The target is a DUF7344 domain-containing protein from Natrialbaceae.

Target sequence: MSNNGAAGANGDSLSLDAILDALSHHHRRTLFRWLRNQPDQRANAEAVLNHLINQEQERMGKAPNPNHIEVTLHHVHAPKLSGLGLVTYDDAAEEYQYHTNDRLEKWLDLIDAEHELEW

Starting nanobody, numbered sequentially along the chain: QVQLQESGGGSVQAGGSLRLSCVASGSTSGIFFMDWYRQAPGKQRELVAGISRYGRREYGDFVKGRFTISRDNAKNTVYLQMDSLKPEDTAVYYCAAEVYYSPESKEVYWGHGTQVTVSS

Modelled complex:
């Protein structure tokens, strides 16, 4: 009988479609990039939100709608990523936790390299 | 359903201070923003301050640093500290709770309001 420790195979258990779906929105890509560089791959919710807002402002060249970003993170992005076991939210600590996935990060790096080759 | 109860209104002299409180009850888990609005006689209701679930704050342009919004999530309470009050701040102040069911679908719940009167 296999143990519940199949968690060590998280990256191996995600389909390519699930990985690409997780990476299909620029806010989710921004979240992965930022969290992977944080201590223990976690950050408080306010810091996550501020980072997303700042990155969106740089991308757009103007102030984004911060309320829409916050609501979308809570209702769309966080539930999607939690359902995939990639990013979870700790209510008591008010923190997001990235659960590292090497395969996802390889695809993220490829996407970032393509964007830097702007023609 | 969300119910909101404001308190802390009253009368002060220009230059004075007041602190408003708003307590939310009922189905509060979905509240994303708690806001203060005000409405003077003959004027449209206008945003004074808002605070998000994660502590991000927003203020109406007329506030100019005179008011501070804060929250106590354990008590489902939002506060508005109003300093350097002017007669132009005289209005009924309303608490509002914005509940989001999706990024595109929200409900706004209102309190009954509390009167603030600033005399010259």

All structures here are computed, and every effect on binding is a model's judgment of the interface rather than a measurement.

## Design 1: position 98

What does glutamine in place of Glu98, in the nanobody's CDR3 loop, do?

Result: The change is predicted to be neutral, so the starting design remains the running best. Neither side chain keeps steady contact with the target, which probably explains why the charge matters little.

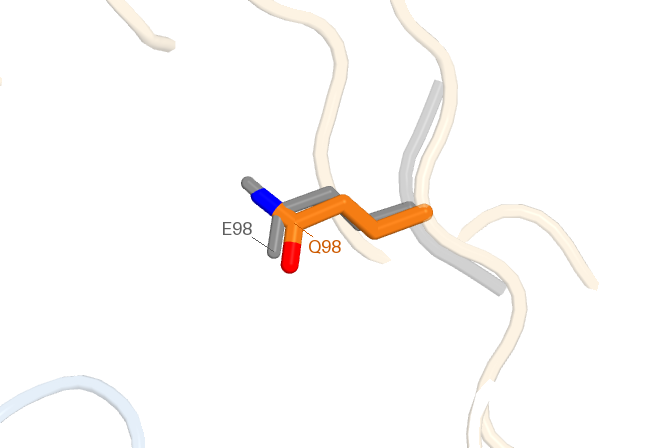
Glutamine replaces Glu98, with the old side chain gray and the new orange; target residues, blue in these close-ups, are too distant to appear. In every panel, a dashed line is a polar contact in that particular model; only those that persist from model to model count as bonds in the text.

## Design 2: position 58

How does histidine in place of Glu58, in CDR2, fare?

Result: The modelled interface improves, and His58 enters the running best. Like glutamate, histidine only grazes target Asn67. The benefit may be indirect, since binder Tyr54 gains packing against target His74 and Tyr89.

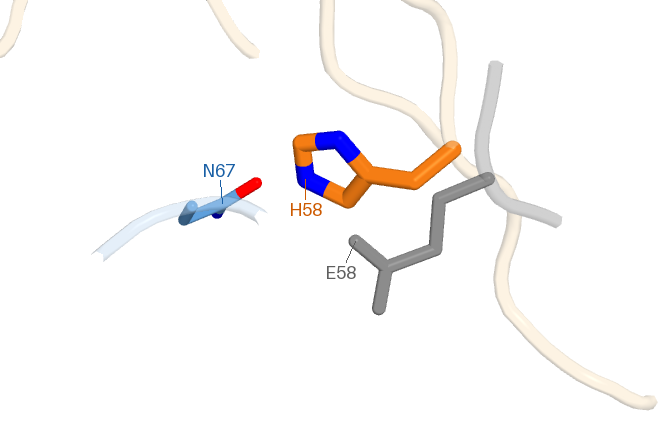
Histidine replaces Glu58, shown with target Asn67.

## Design 3: position 52

What happens with histidine in place of Ser52, in CDR2?

Result: This is predicted to be strongly deleterious and is dropped. Serine donates a hydrogen bond to target Glu70, whereas histidine bonds to target Asp102 in a different pose. The ring may be too bulky for serine's spot.

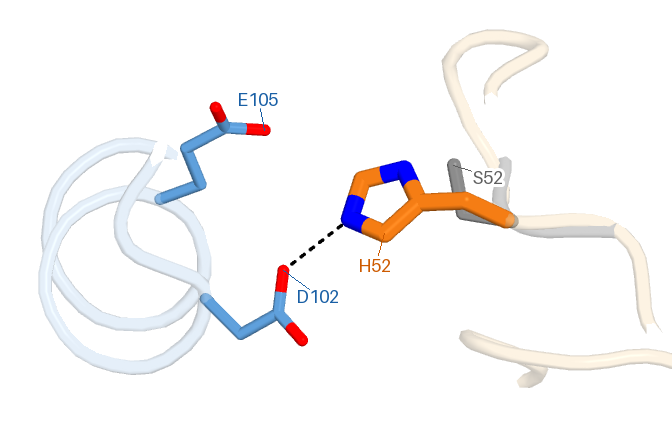
Histidine replaces Ser52 beside target Asp102 and Glu105, with the old binder overlaid on the new pose.

## Design 4: position 32

And arginine in place of Phe32, in CDR1?

Result: It is expected to hurt badly, so Phe32 stays. Phenylalanine lies against target Glu70, Val71 and His74; arginine keeps only His74, adding a hydrogen bond to it. Binder Arg53 and Tyr54 also lose their packing on His74, suggesting that the long side chain displaces its neighbours.

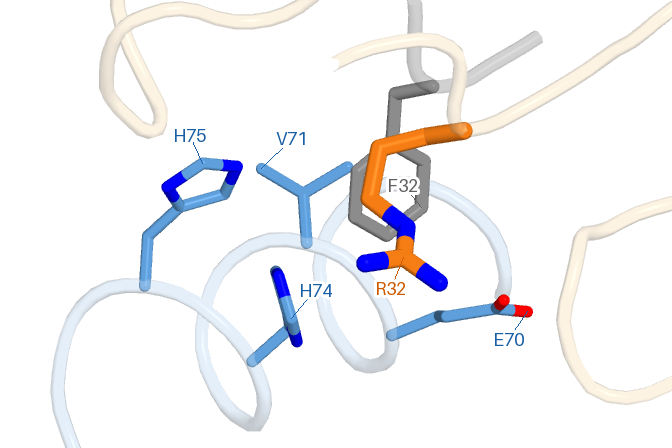
Arginine replaces Phe32, shown with target Glu70, Val71, His74 and His75.

## Design 5: positions 54 and 101

What comes of tryptophan in place of Tyr54, in CDR2, with phenylalanine in place of Tyr101, in CDR3?

Result: The modelled interface deteriorates sharply, and neither change is kept. Tryptophan retains tyrosine's packing and adds target Ala45, but lacks the hydrogen bond to target His74. Phe101 loses a faint contact with target His75. Either missing hydroxyl could matter.

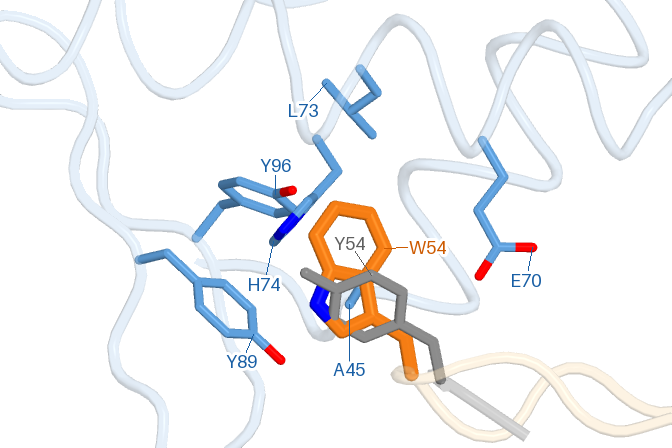
Tryptophan replaces Tyr54 among target Ala45, Glu70, Leu73, His74, Tyr89 and Tyr96.

## Design 6: position 32

What about tyrosine in place of Phe32?

Result: The change is predicted to diminish binding greatly and is discarded. With just a hydroxyl added to the ring that rests on target Glu70, Val71 and His74, the model cannot place the binder confidently. Room may be limited, though no reliable contacts remain to confirm it.

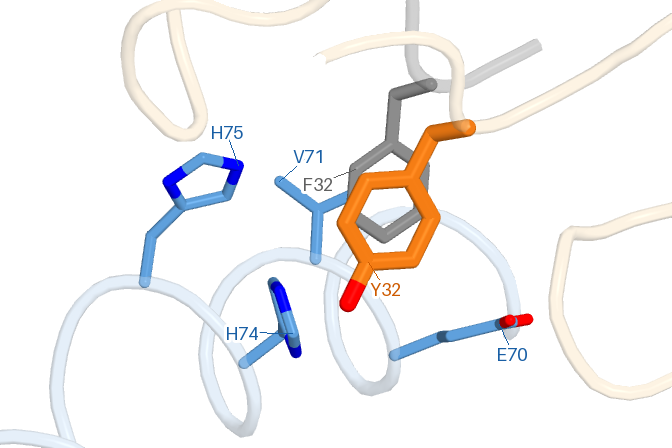
Tyrosine replaces Phe32, shown with target Glu70, Val71, His74 and His75.

## Design 7: position 54

How does the binder respond to valine in place of Tyr54?

Result: Valine is expected to hurt, and tyrosine stays. Valine touches target Glu46 and bonds to Glu70 through the backbone, but gives up packing on Glu70, His74 and Tyr89 and the hydrogen bond to His74. It seems too short to span this surface.

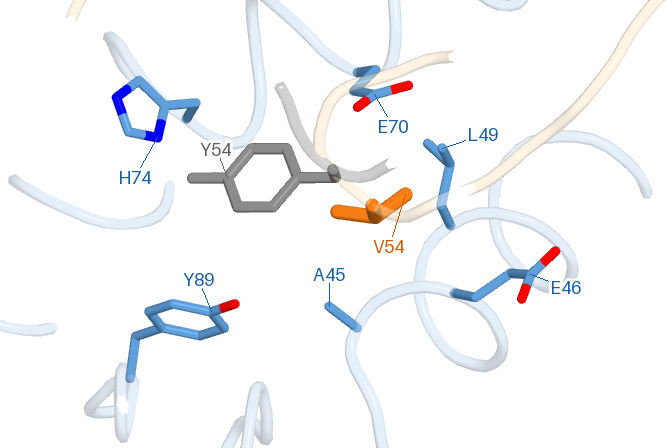
Valine replaces Tyr54 among target Ala45, Glu46, Leu49, Glu70, His74 and Tyr89.

## Design 8: position 101

What follows from asparagine in place of Tyr101?

Result: A large loss of binding is predicted, leaving the running best unchanged. Both residues merely brush target His75, and binder Phe33 even gains packing on target Glu70. The contacts do not explain this outcome.

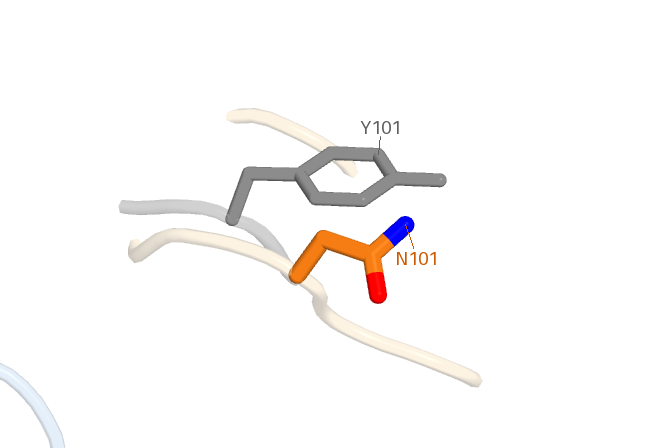
Asparagine replaces Tyr101, with no target residue near enough to draw.

## Design 9: positions 32 and 101

What do aspartate in place of Phe32 and arginine in place of Tyr101 do together?

Result: The pair is predicted to boost binding and joins the running best. Asp32 trades phenylalanine's contacts for packing and a hydrogen bond with target His75, a natural partner for a carboxylate. Arg101 has no steady contact.

Binder Arg53 gains a hydrogen bond to target His74. Binder Tyr54 gains bonds to target Glu70 and Tyr96 while losing packing on His74 and Tyr89. This richer polar network may explain the gain, but neither change can be credited alone.

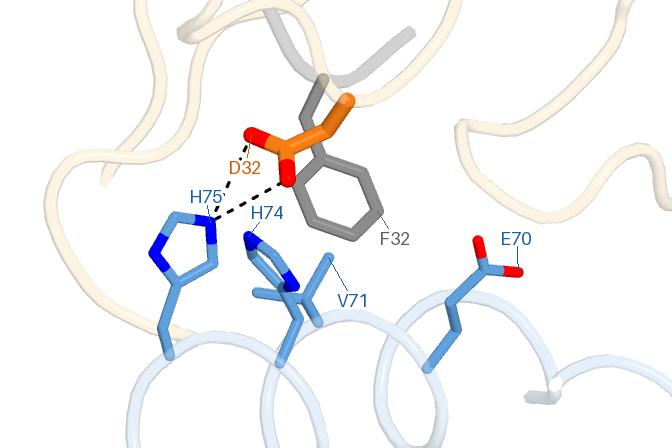
Aspartate replaces Phe32, shown with target Glu70, Val71, His74 and His75.

## Design 10: positions 33 and 102

How about leucine in place of Phe33, in CDR1, and valine in place of Ser102, in CDR3?

Result: The pair is predicted to be highly deleterious and is set aside. Phenylalanine covers target Asn67 and Val71, while leucine reaches only Asn67. Val102 grazes target Val76, where serine grazed Val71. The pose shifts, and the hydrogen bonds from binder Asp32 and Arg53 to the target histidines disappear, plausibly adding to the cost.

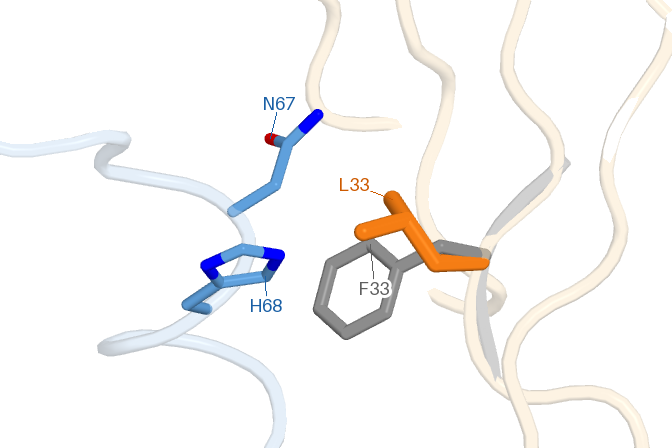
Leucine replaces Phe33 beside target Asn67 and His68, with the old binder overlaid on the new pose.

## Design 11: position 100

What is the effect of lysine in place of Tyr100, in CDR3?

Result: Lysine is expected to hurt severely, so Tyr100 remains. Tyrosine packs against target Val71, and with lysine no reliable pose emerges. A flexible, charged chain is probably a poor substitute for a ring on this hydrophobic spot.

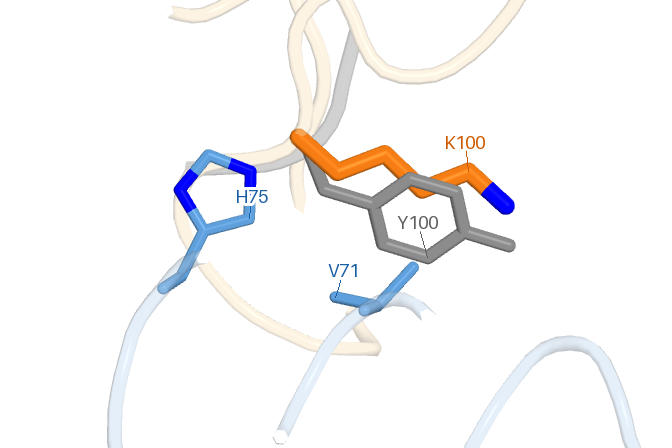
Lysine replaces Tyr100, shown with target Val71 and His75.

## Design 12: positions 52 and 100

What about glycine in place of Ser52 with glutamate in place of Tyr100?

Result: Predicted binding falls steeply, and both are dropped. The binder has no dependable placement. Glycine removes the hydroxyl that bonds to target Glu70, and glutamate removes the ring on target Val71; either could be responsible.

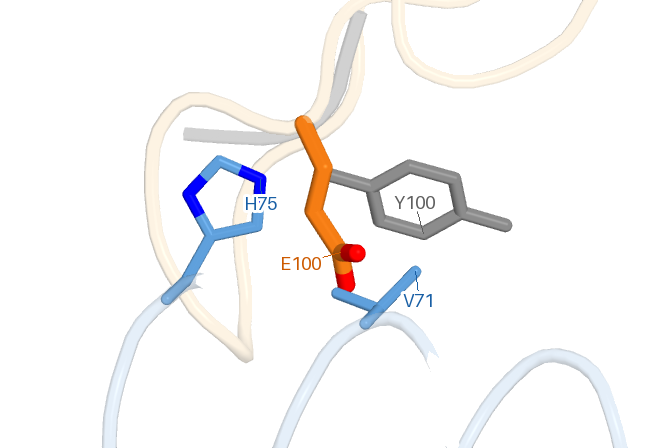
Glutamate replaces Tyr100 near target Val71 and His75, with the variant overlaid on the earlier pose.

## Design 13: positions 33 and 55

How do histidine in place of Phe33 and asparagine in place of Gly55, in CDR2, fare?

Result: The modelled interface deteriorates greatly, so the running best stands. His33 adds a hydrogen bond to target Asn67 but, like leucine, loses Val71. Asn55 only skims target Glu46 and Glu94. The lost hydrophobic contact is a plausible cause, though replacing a flexible glycine might also strain the loop.

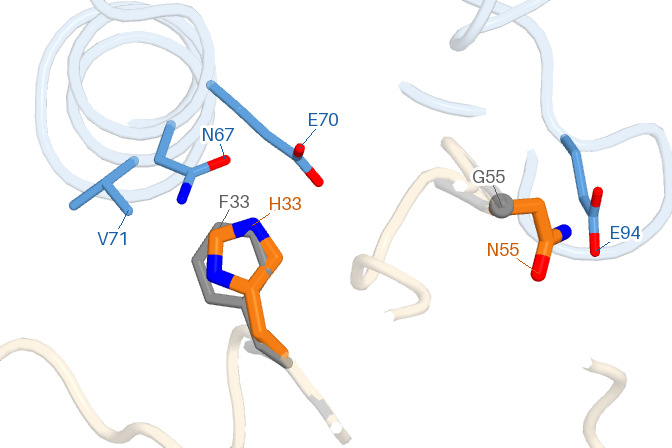
Histidine replaces Phe33 and asparagine replaces Gly55, shown with target Asn67, Glu70, Val71 and Glu94.

## Design 14: positions 56 and 100

What happens with serine in place of Arg56, in CDR2, and arginine in place of Tyr100?

Result: Together they are predicted to diminish binding drastically and are not kept. No trustworthy pose is found. Arg56 in the running best packs against target Leu49 and Pro66, bonds to Asn67 and forms a salt bridge with Glu70. Serine is probably too short for that, but another charged residue at binder position 100 could account for the loss by itself.

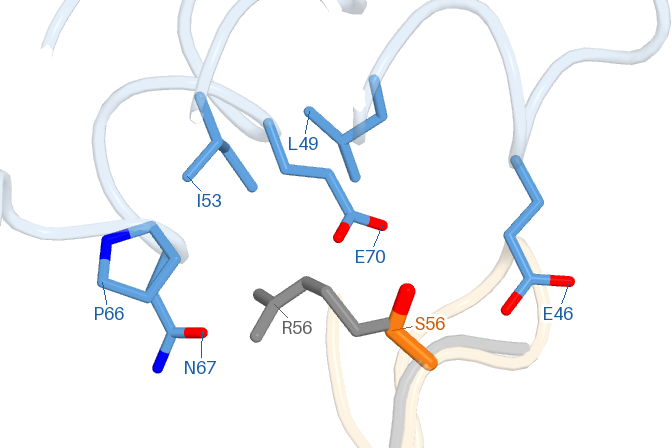
Serine replaces Arg56 near target Glu46, Leu49, Ile53, Pro66, Asn67 and Glu70, with the variant overlaid on the earlier pose.

## Design 15: positions 33 and 54

And asparagine in place of Phe33 with valine in place of Tyr54?

Result: This combination is expected to hurt a great deal and is discarded. The binder adopts another pose, with Asn33 bonding to target Asp102 and Val54 making no steady contact. Removing both rings probably leaves too little grip on the target helix carrying Glu70 and Val71.

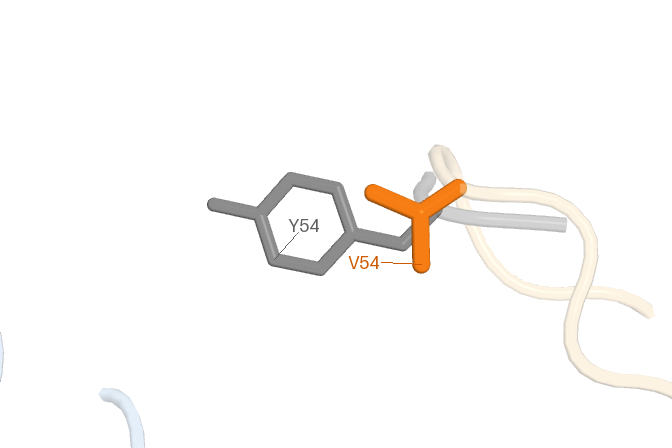
Valine replaces Tyr54, with the old binder overlaid on the new pose and no target residue near enough to draw.

## Design 16: positions 100 and 104

What comes of proline in place of Tyr100 and histidine in place of Glu104, both in CDR3?

Result: The prediction is strongly deleterious, and neither carries forward. Proline still packs against target Val71, while His104 loses glutamate's light touch on target His68. Binder Pro103 comes away from target Val71, Thr72 and Val76, suggesting that the loop has changed shape.

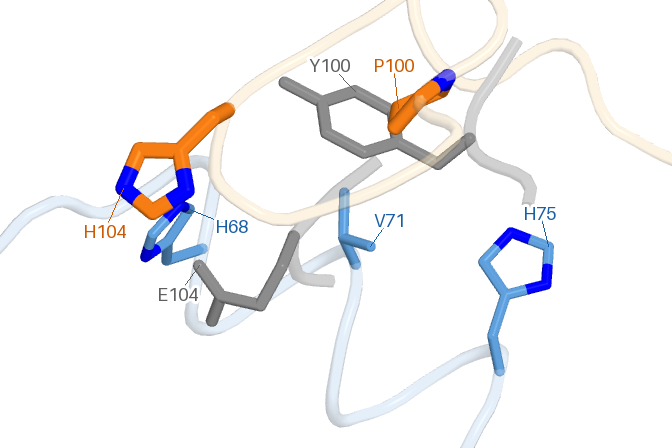
Proline replaces Tyr100 and histidine replaces Glu104, shown with target His68, Val71 and His75.

## Design 17: positions 53 and 101

How about phenylalanine in place of Arg53, in CDR2, and tyrosine in place of Arg101?

Result: The modelled interface deteriorates, so both arginines stay. Phe53 packs against target His74 and Tyr89 but loses arginine's hydrogen bonds to Glu70 and His74. Binder Tyr54 also loses its bond to His74, although Asp32 gains one. Position 101 has no steady contact either way. New packing apparently fails to repay the lost bonds, though the two changes are not separated.

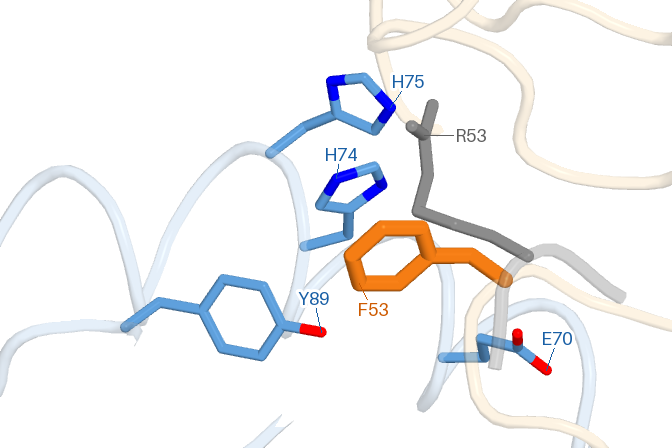
Phenylalanine replaces Arg53 among target Glu70, His74, His75 and Tyr89.

## Design 18: positions 56 and 58

What do glutamine in place of Arg56 and lysine in place of His58 do?

Result: They are predicted to be beneficial, and this design becomes the running best. Gln56 keeps the packing on target Leu49 and bonds to Asn50, giving up Pro66, Asn67 and the salt bridge with Glu70. Lys58 only brushes target Asn67. Binder Tyr54 gains packing on target Leu73, His74 and Tyr89, so the pair may help by letting that ring settle more fully.

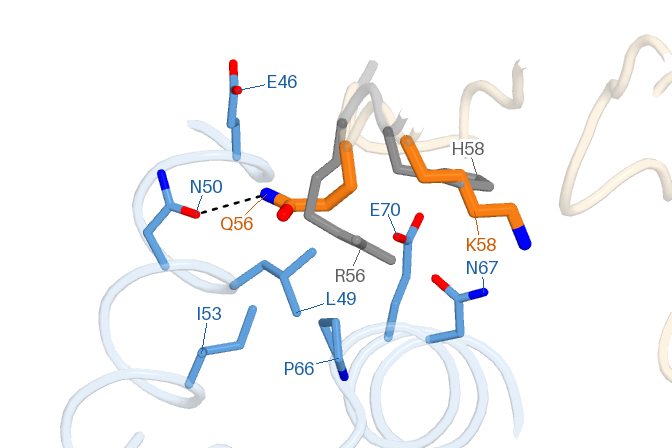
Glutamine replaces Arg56 and lysine replaces His58, shown with target Glu46, Leu49, Asn50, Ile53, Pro66, Asn67 and Glu70.

## The overall best

Design 18 is the overall best, carrying Asp32, Gln56, Lys58 and Arg101. Its interface is confidently modelled, and it is predicted to bind far better than the start.

Final sequence: QVQLQESGGGSVQAGGSLRLSCVASGSTSGIDFMDWYRQAPGKQRELVAGISRYGQRKYGDFVKGRFTISRDNAKNTVYLQMDSLKPEDTAVYYCAAEVYRSPESKEVYWGHGTQVTVSS

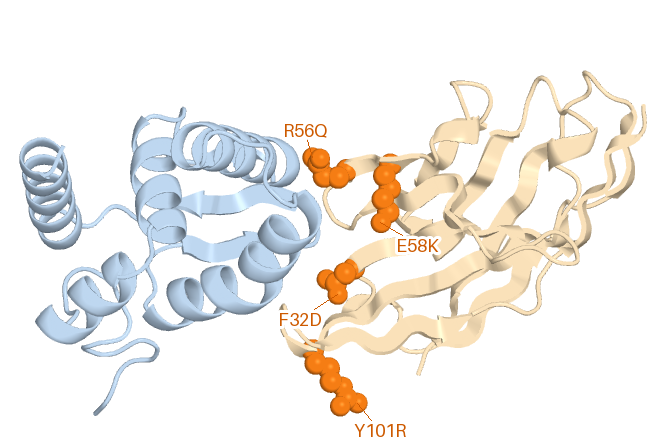
The final complex shows the target in pale blue, the binder in pale orange and the side chains that differ from the start as orange spheres.

## What this target wants

The predictions favor a binder that grips the target helix from Asn67 to Val76. Tyrosine is preferred at binder position 54, where it packs against target Ala45, Leu49, Glu70, Leu73, His74, Tyr89 and Tyr96 and hydrogen-bonds to Glu70, His74 and Tyr96. Binder Phe33, Tyr100 and Pro103 supply nonpolar cover for target Val71.

Around that core, the favored residues are hydrogen-bonding partners: a small Ser52 for target Glu70, Arg53 for Glu70 and His74, Asp32 for His75, and Gln56 for Asn50. Asp32 is supported only together with Arg101, and Gln56 only together with Lys58. The salt bridge from binder position 56 appears dispensable.

The predictions argue against histidine at binder position 52, arginine or tyrosine at 32, charged residues at 100, and giving up the rings of Phe33 or Tyr54. They also counsel care at positions that scarcely meet the target, since asparagine at 101 alone brings a large predicted loss.